User: The target is a SnoaL-like domain-containing protein from Cyanobacteriota, possibly just one domain of it: MQSIDNYLSAWNATTSNERYSFLINCLATDVIYLDPHIPNPVQGIEEMQALIERFRTLFDHILEPEGDVDMHHNVFRLQWRLQRSNGEILSHGLMIGDLSATGMIERIIHFVDSAP

The starting design is a 93-residue minibinder: DEEDEEFLEFFKLELFYFLFMMPRSAMSEEEIIEFLEKEKEETENKIRKKGLEIVIAFARGEDLKDVNINLTEKQQEKAKKILEEVKYIYFKR

Predicted structure:
Amino acid sequence: MQSIDNYLSAWNATTSNERYSFLINCLATDVIYLDPHIPNPVQGIEEMQALIERFRTLFDHILEPEGDVDMHHNVFRLQWRLQRSNGEILSHGLMIGDLSATGMIERIIHFVDSAP
Amino acid sequence: DEEDEEFLEFFKLELFYFLFMMPRSAMSEEEIIEFLEKEKEETENKIRKKGLEIVIAFARGEDLKDVNINLTEKQQEKAKKILEEVKYIYFKR
Repeated sequence: MQSIDNYLSAWNATTSNERYSFLINCLATDVIYLDPHIPNPVQGIEEMQALIERFRTLFDHILEPEGDVDMHHNVFRLQWRLQRSNGEILSHGLMIGDLSATGMIERIIHFVDSAP
Repeated sequence: DEEDEEFLEFFKLELFYFLFMMPRSAMSEEEIIEFLEKEKEETENKIRKKGLEIVIAFARGEDLKDVNINLTEKQQEKAKKILEEVKYIYFKR
């Protein structure tokens, strides 16, 4: 839960230093990120920082949870939405992740719903 | 106006994926372009297809005005501004 909150904050951070701080407090050093539109897995905290920085270069949308985290056996799922500053929702999706024994995210998988 | 915003959303998504792939991919520039060409041919979404055509042209170093696609003046102006900013941030060395 704390790591998931930090993860969302990393996506929404407005400075590189804040983002990095959030990421090191929620991601395992060897984290793996999977996305249907990225052919190779994203590996490690620095690649995650670059991914999010590139997204934030082009978009000012914020990542918001939709509902509560559902968790068992250190695996979580959470529905999310991407939302413009004016409140318009652009897309929905699902994230699934694995937590380490210390609560750090070791793998995170995004599924993105199609735009209508 | 809503069409212009939808175009910009799809264009920016395709540009984001390209920008992320370029510096870290095991794929060469030519292989990335070939991947994007395949995505363009496979999509039935005409707006996404427009965005991909622009990103492919950008990856090849082509001028936006030389791309044979139908863009409104507003779409062309906004796309050009975004591409110039991206060049400054990521390709100016």

How does it sit?

Expert: Every structure and binding outcome here is a computed prediction, not a measurement. The binder lays its first helix across a target helix and neighboring loops. Binder F16 and F20 cover a hydrophobic patch including target I38, V42, L51 and F55. Binder E9 and R24 form salt bridges with target R84 and E47, while Y90 reaches from the fourth helix to target R54 and T57.

User: In the first helix, binder L19 hydrogen-bonds through its backbone to target R54. What does L19->I do to binding?

Expert: It strengthens predicted binding, making this the running best. Isoleucine keeps the hydrogen bond and also packs against R54, probably because branching nearer the backbone suits that spot.

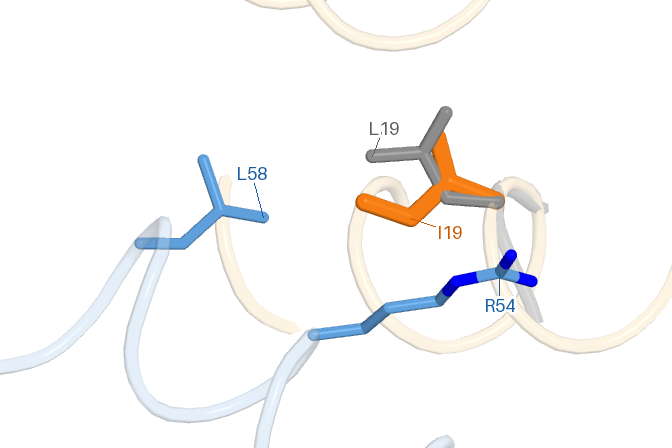
L19->I beside target R54 and L58, with the old side chain gray, the new one orange and target residues blue. These views use one predicted model apiece and draw its polar contacts as dashes; the description keeps to bonds found in a majority of the models.

User: Binder V67, in a loop, has no lasting target contact. Would V67->L outcompete the running best?

Expert: Plausibly not; they look evenly matched in the predictions. Leucine makes no lasting contact either, and valine stays.

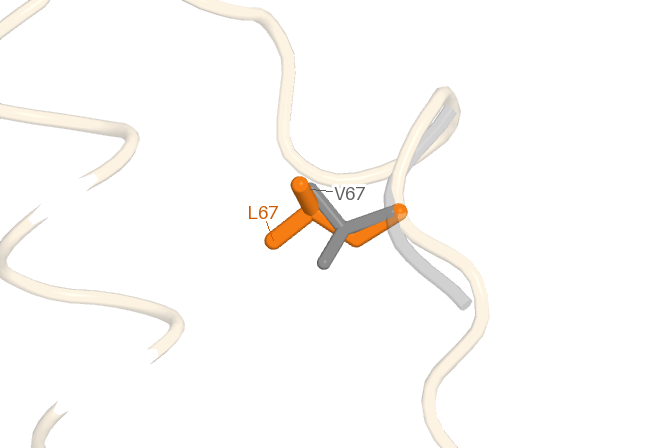
V67->L, with no target residue near enough to draw.

User: Binder R48, in the third helix, only grazes target H37. Does R48->N compromise recognition?

Expert: Yes, predicted recognition suffers badly, with no reliable binding arrangement emerging. So light a contact doesn't explain this. Arginine stays.

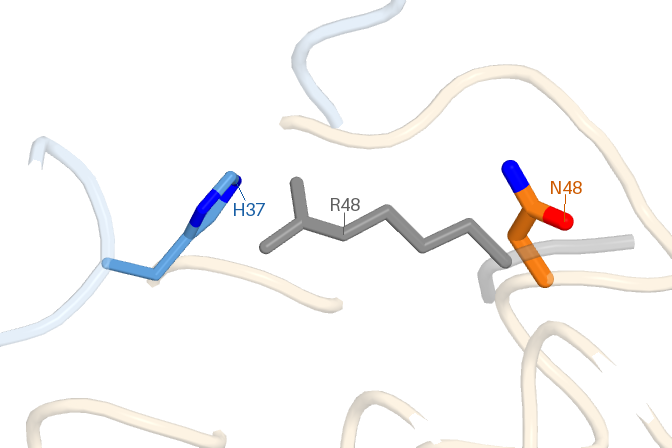
R48->N near target H37.

User: Binder loop residue R24 salt-bridges target E47 and touches A50. Binder Y90 packs against target R54 and T57, hydrogen-bonding to the latter, while K92 has no stable contact. True or false: R24->K/Y90->F/K92->G would outperform the running best.

Expert: False, it is predicted to underperform by far, so it is dropped. No convincing complex forms, and this candidate alone cannot show which change is responsible.

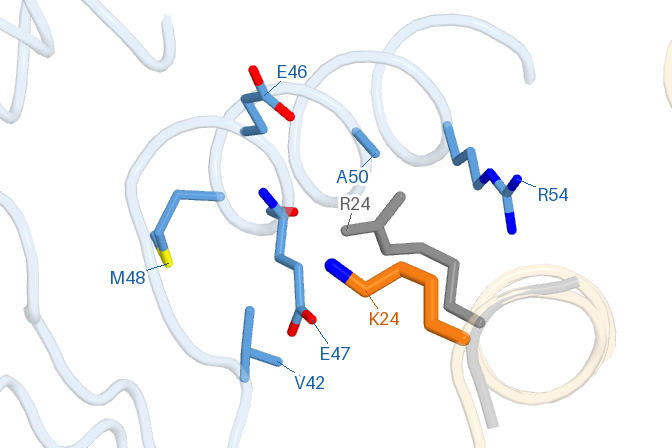
R24->K near target E47, A50 and R54.

User: Binder F16 rests against target L51, R54 and F55. What does F16->W do to binding?

Expert: Nothing notable; predicted binding holds steady. Tryptophan keeps those contacts, reaches target W11 and hydrogen-bonds to the L51 backbone. The site seems to accept a larger ring without rewarding it, so phenylalanine stays.

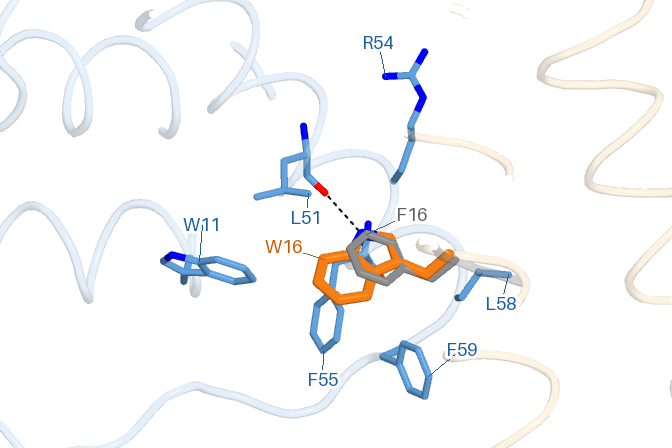
F16->W among target W11, L51, R54 and F55.

User: Binder I89, in the fourth helix, just brushes target T57. Would I89->V outcompete the running best?

Expert: No, it would be expected to lose, and is set aside. The shorter valine loses that touch and perhaps gives less support to neighboring binder Y90.

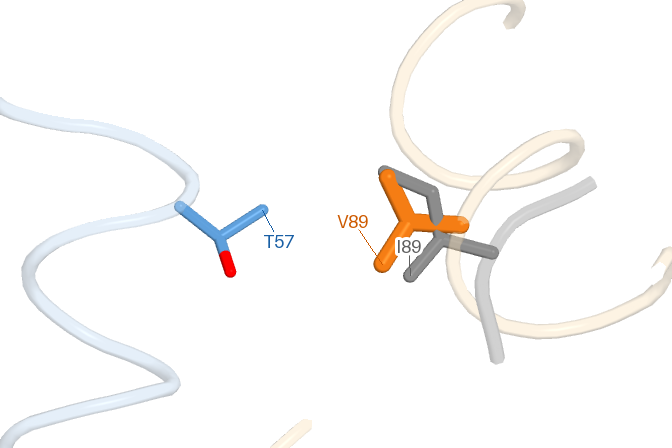
I89->V near target T57.

User: Back to binder Y90, with its packing against target R54 and hydrogen bond to T57. Does Y90->F alone compromise recognition?

Expert: Yes, severely in the prediction, which finds no dependable placement. Only the hydroxyl is removed, suggesting that its bond to T57 anchors the binder. This could suffice to explain the earlier triple change. Tyrosine stays.

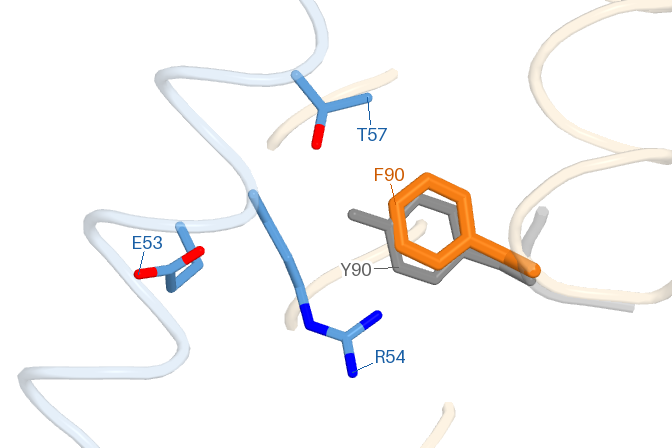
Y90->F beside target E53, R54 and T57.

User: Binder K12 lies against target L58 and F59 and hydrogen-bonds to the L58 backbone. Binder I19 holds target R54, and M21 touches target P39. True or false: K12->G/I19->A/M21->I would outperform the running best.

Expert: False, it is predicted to fall far behind, with no trustworthy complex, and is discarded. Glycine and alanine strip away contact surface, and glycine can loosen a helix, but the three effects cannot be separated.

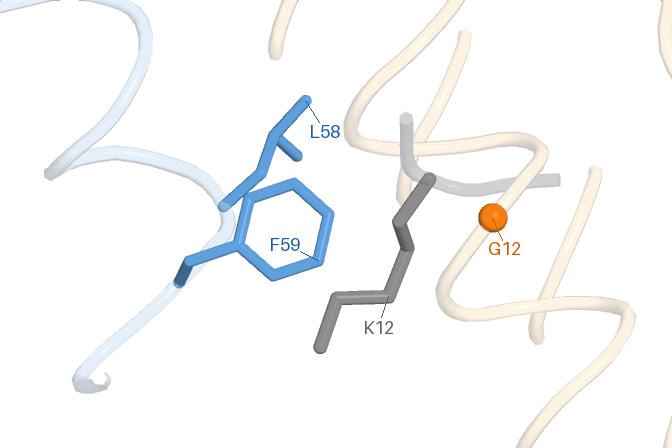
K12->G near target L58 and F59, with the variant overlaid on the earlier design's pose.

User: Binder F35, in the second helix, touches target P39, while R24 pairs with target E47 and Y90 with target T57. What does R24->K/F35->K/Y90->F do to binding?

Expert: It greatly weakens predicted binding, leaving no settled arrangement, and is dropped. Y90->F does that by itself, so little can be learned about the other changes.

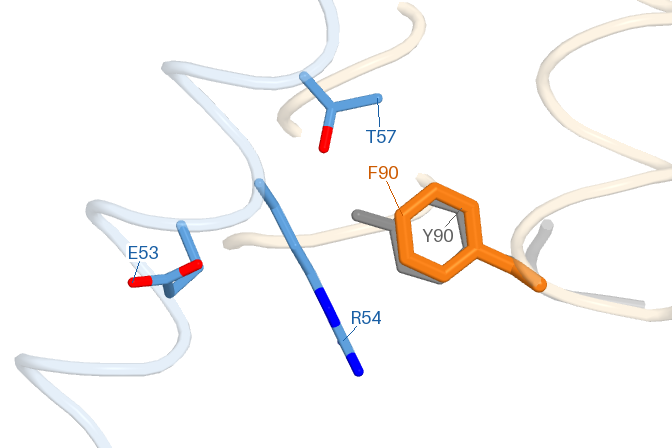
Y90->F near target E53, R54 and T57, with the variant overlaid on the earlier design's pose.

User: Binder Y17 hydrogen-bonds to target D35 and lies against H37 and I38. Would Y17->R outcompete the running best?

Expert: Yes, the predictions suggest it would, and it becomes the running best. Arginine packs against target H37 and hydrogen-bonds to its backbone, while binder F16 picks up target I38. A long, flexible hydrogen-bond donor may suit this loop better than a rigid ring.

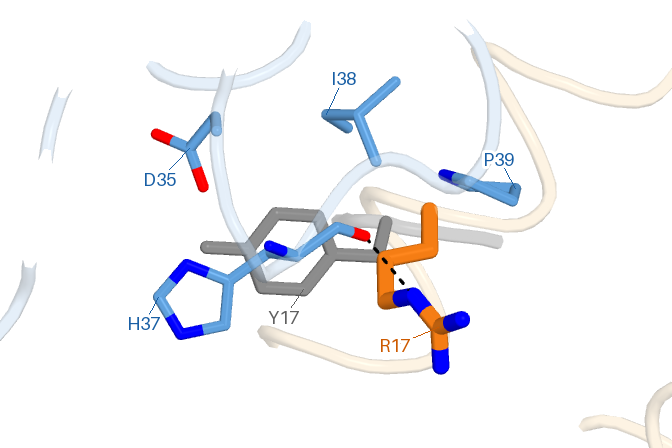
Y17->R beside target D35, H37, I38 and P39.

User: Binder I19 packs against target R54, whereas E41 and T72 have no lasting target contacts. Does I19->L/E41->N/T72->N compromise recognition?

Expert: Yes, predicted recognition declines, so none is kept. Leucine retains the backbone hydrogen bond but loses the packing, and neither asparagine engages the target. Position 19 is the likely cause, though it is not isolated here.

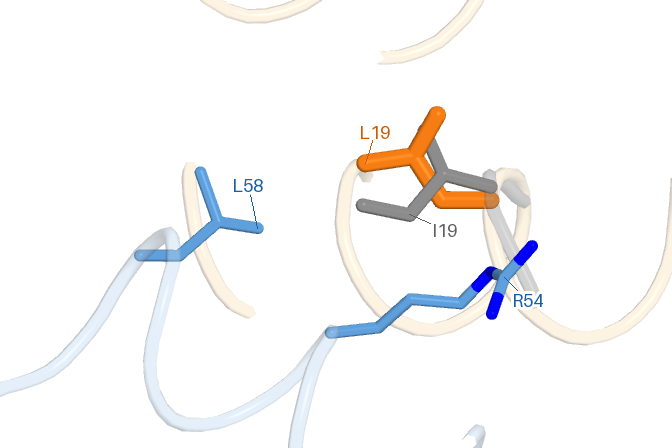
I19->L beside target R54 and L58.

User: Binder F20 nestles among target I38, V42, A50, L51 and R54. True or false: F20->Q would outperform the running best.

Expert: False, it is expected to underperform. Glutamine hydrogen-bonds to R54 but packs only against L51, and binder I19 loses its backbone bond. A polar amide seems a poor cover for this greasy patch, so phenylalanine stays.

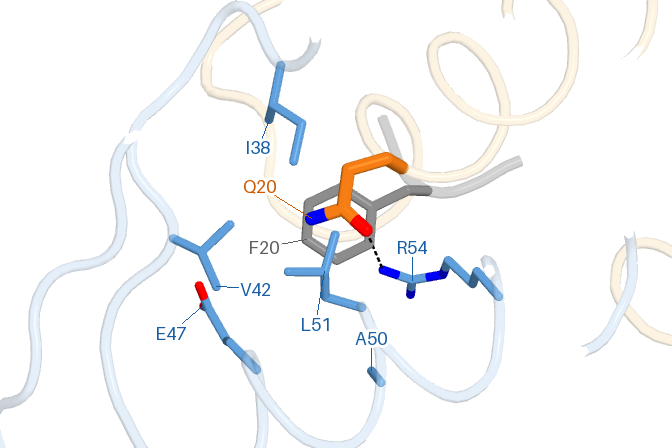
F20->Q among target I38, V42, A50, L51 and R54.

User: Binder R24 salt-bridges target E47 but also sits near the positive target R54. What does R24->K alone do to binding?

Expert: Nothing notable in the predictions. Lysine only skims E47 and R54, so the salt bridge appears dispensable here. Arginine stays.

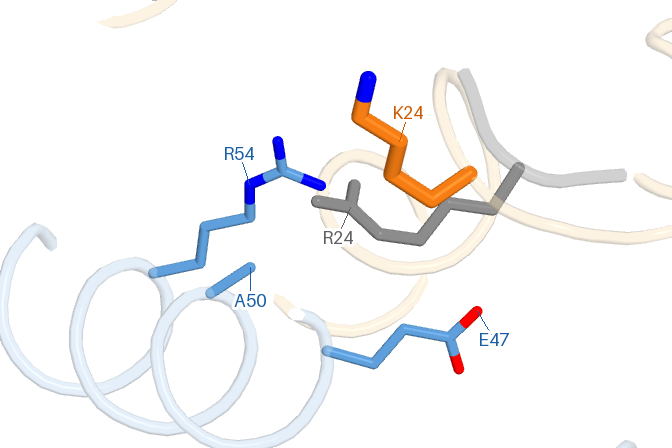
R24->K near target E47, A50 and R54.

User: In the running best, binder E9 only brushes target F59, H61, R84 and L90. Binder L13 touches target H37, and loop residue L64 has no stable contact. Would E9->D/L13->M/L64->T outcompete it?

Expert: Yes, it is predicted to, and it becomes the running best. Aspartate salt-bridges target R84 and packs against L90, methionine spans target H37 and F59, and threonine makes no lasting contact. The shorter acid and flexible methionine may fit better, but no single change can take the credit.

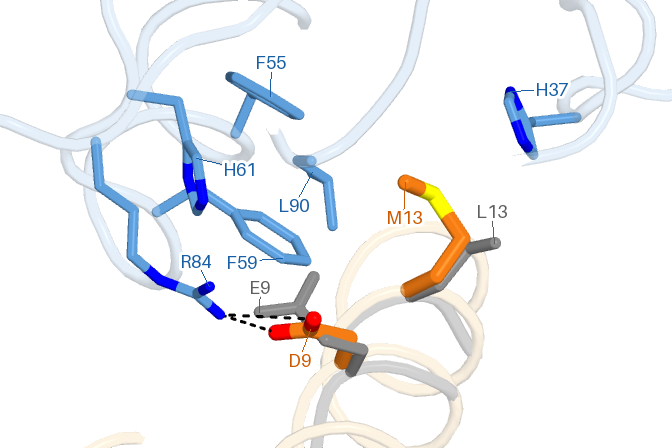
E9->D and L13->M near target H37, F59, R84 and L90.

User: Binder F20 covers the hydrophobic patch, R24 contacts target E47 and A50, and V55 has no steady target partner. Does F20->Q/R24->G/V55->A compromise recognition?

Expert: Yes, predicted recognition drops sharply, and the candidate is discarded. Glutamine hydrogen-bonds to target R54 but packs against only I38 and L51, while glycine and alanine make no stable contacts. Losing the ring probably contributes.

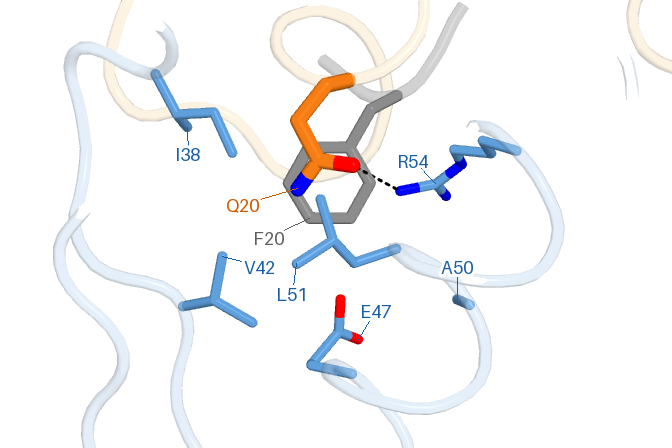
F20->Q among target I38, V42, L51 and R54.

User: Now take binder F20, on that same patch, by itself. True or false: F20->Q would outperform this running best.

Expert: False, it is predicted to do far worse. Glutamine again bonds to target R54 but gives up V42 and A50, and binder D9 and I19 lose contacts too. This change could account for the preceding result. Phenylalanine stays.

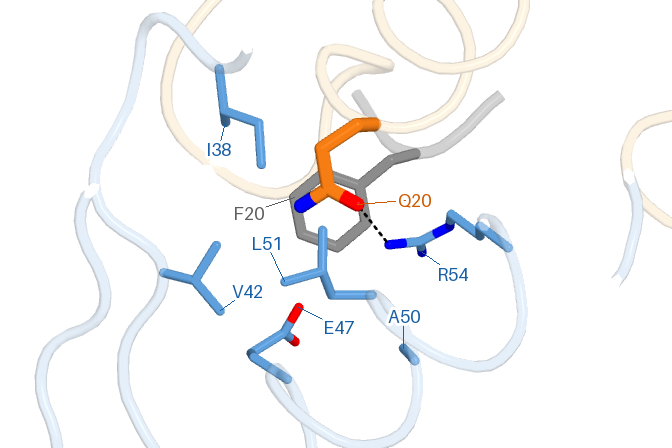
F20->Q near target I38, V42, A50, L51 and R54.

User: Binder Y88, in the fourth helix, has no persistent target contact. What does Y88->K do to binding?

Expert: Predicted binding holds steady. Lysine doesn't engage the target either, which probably explains the indifference. Tyrosine stays.

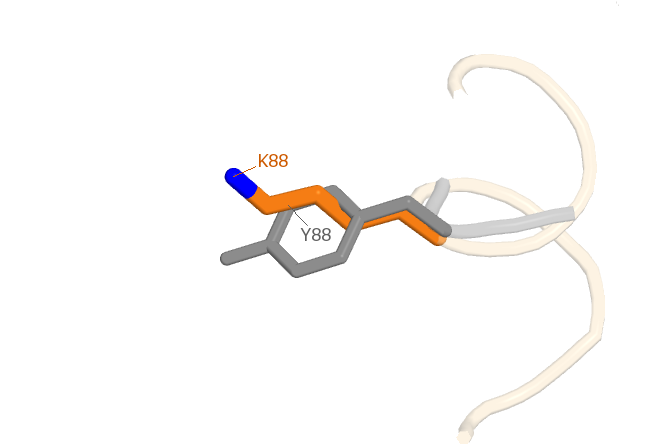
Y88->K, with no target residue near enough to draw.

User: Binder I19 both packs against and hydrogen-bonds to target R54. Would I19->L alone outcompete the running best?

Expert: No, it would be expected to lose. Leucine merely grazes target R54 and L58, supporting the idea that side-chain shape matters here. Isoleucine stays.

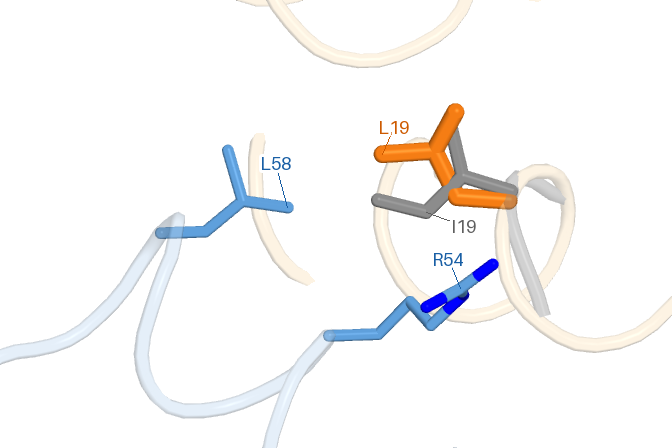
I19->L beside target R54 and L58.

User: Which design is best overall?

Expert: The one carrying E9->D/L13->M/Y17->R/L19->I/L64->T, predicted to bind far better than the start, with a confidently modelled interface: DEEDEEFLDFFKMELFRFIFMMPRSAMSEEEIIEFLEKEKEETENKIRKKGLEIVIAFARGEDTKDVNINLTEKQQEKAKKILEEVKYIYFKR

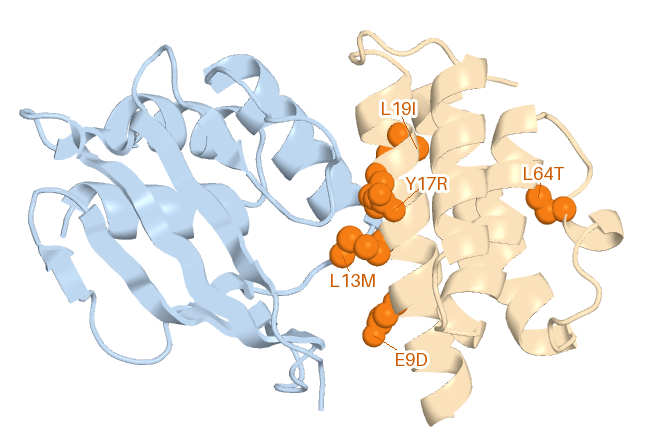
The final complex, with the target pale blue, the binder pale orange and side chains that differ from the start as orange spheres.

User: What does this target want from a binder?

Expert: The predictions favor aromatic cover for the target patch around I38, V42, L51 and F55: phenylalanine at binder position 20, and phenylalanine or tryptophan at 16. They favor isoleucine at 19 against target R54, arginine at 17 against target H37, and tyrosine at 90 to hydrogen-bond with target T57.

Binder D9 near target R84 and M13 near target F59 are favored as part of a group. Binder K12 contacts target L58, though its role is not isolated, and position 24 accepts arginine or lysine.

The predictions argue against glutamine at binder position 20, leucine at 19 and, especially, losing the hydroxyl at 90. They also disfavor R48->N and I89->V, so a residue with little target contact is not automatically safe to change.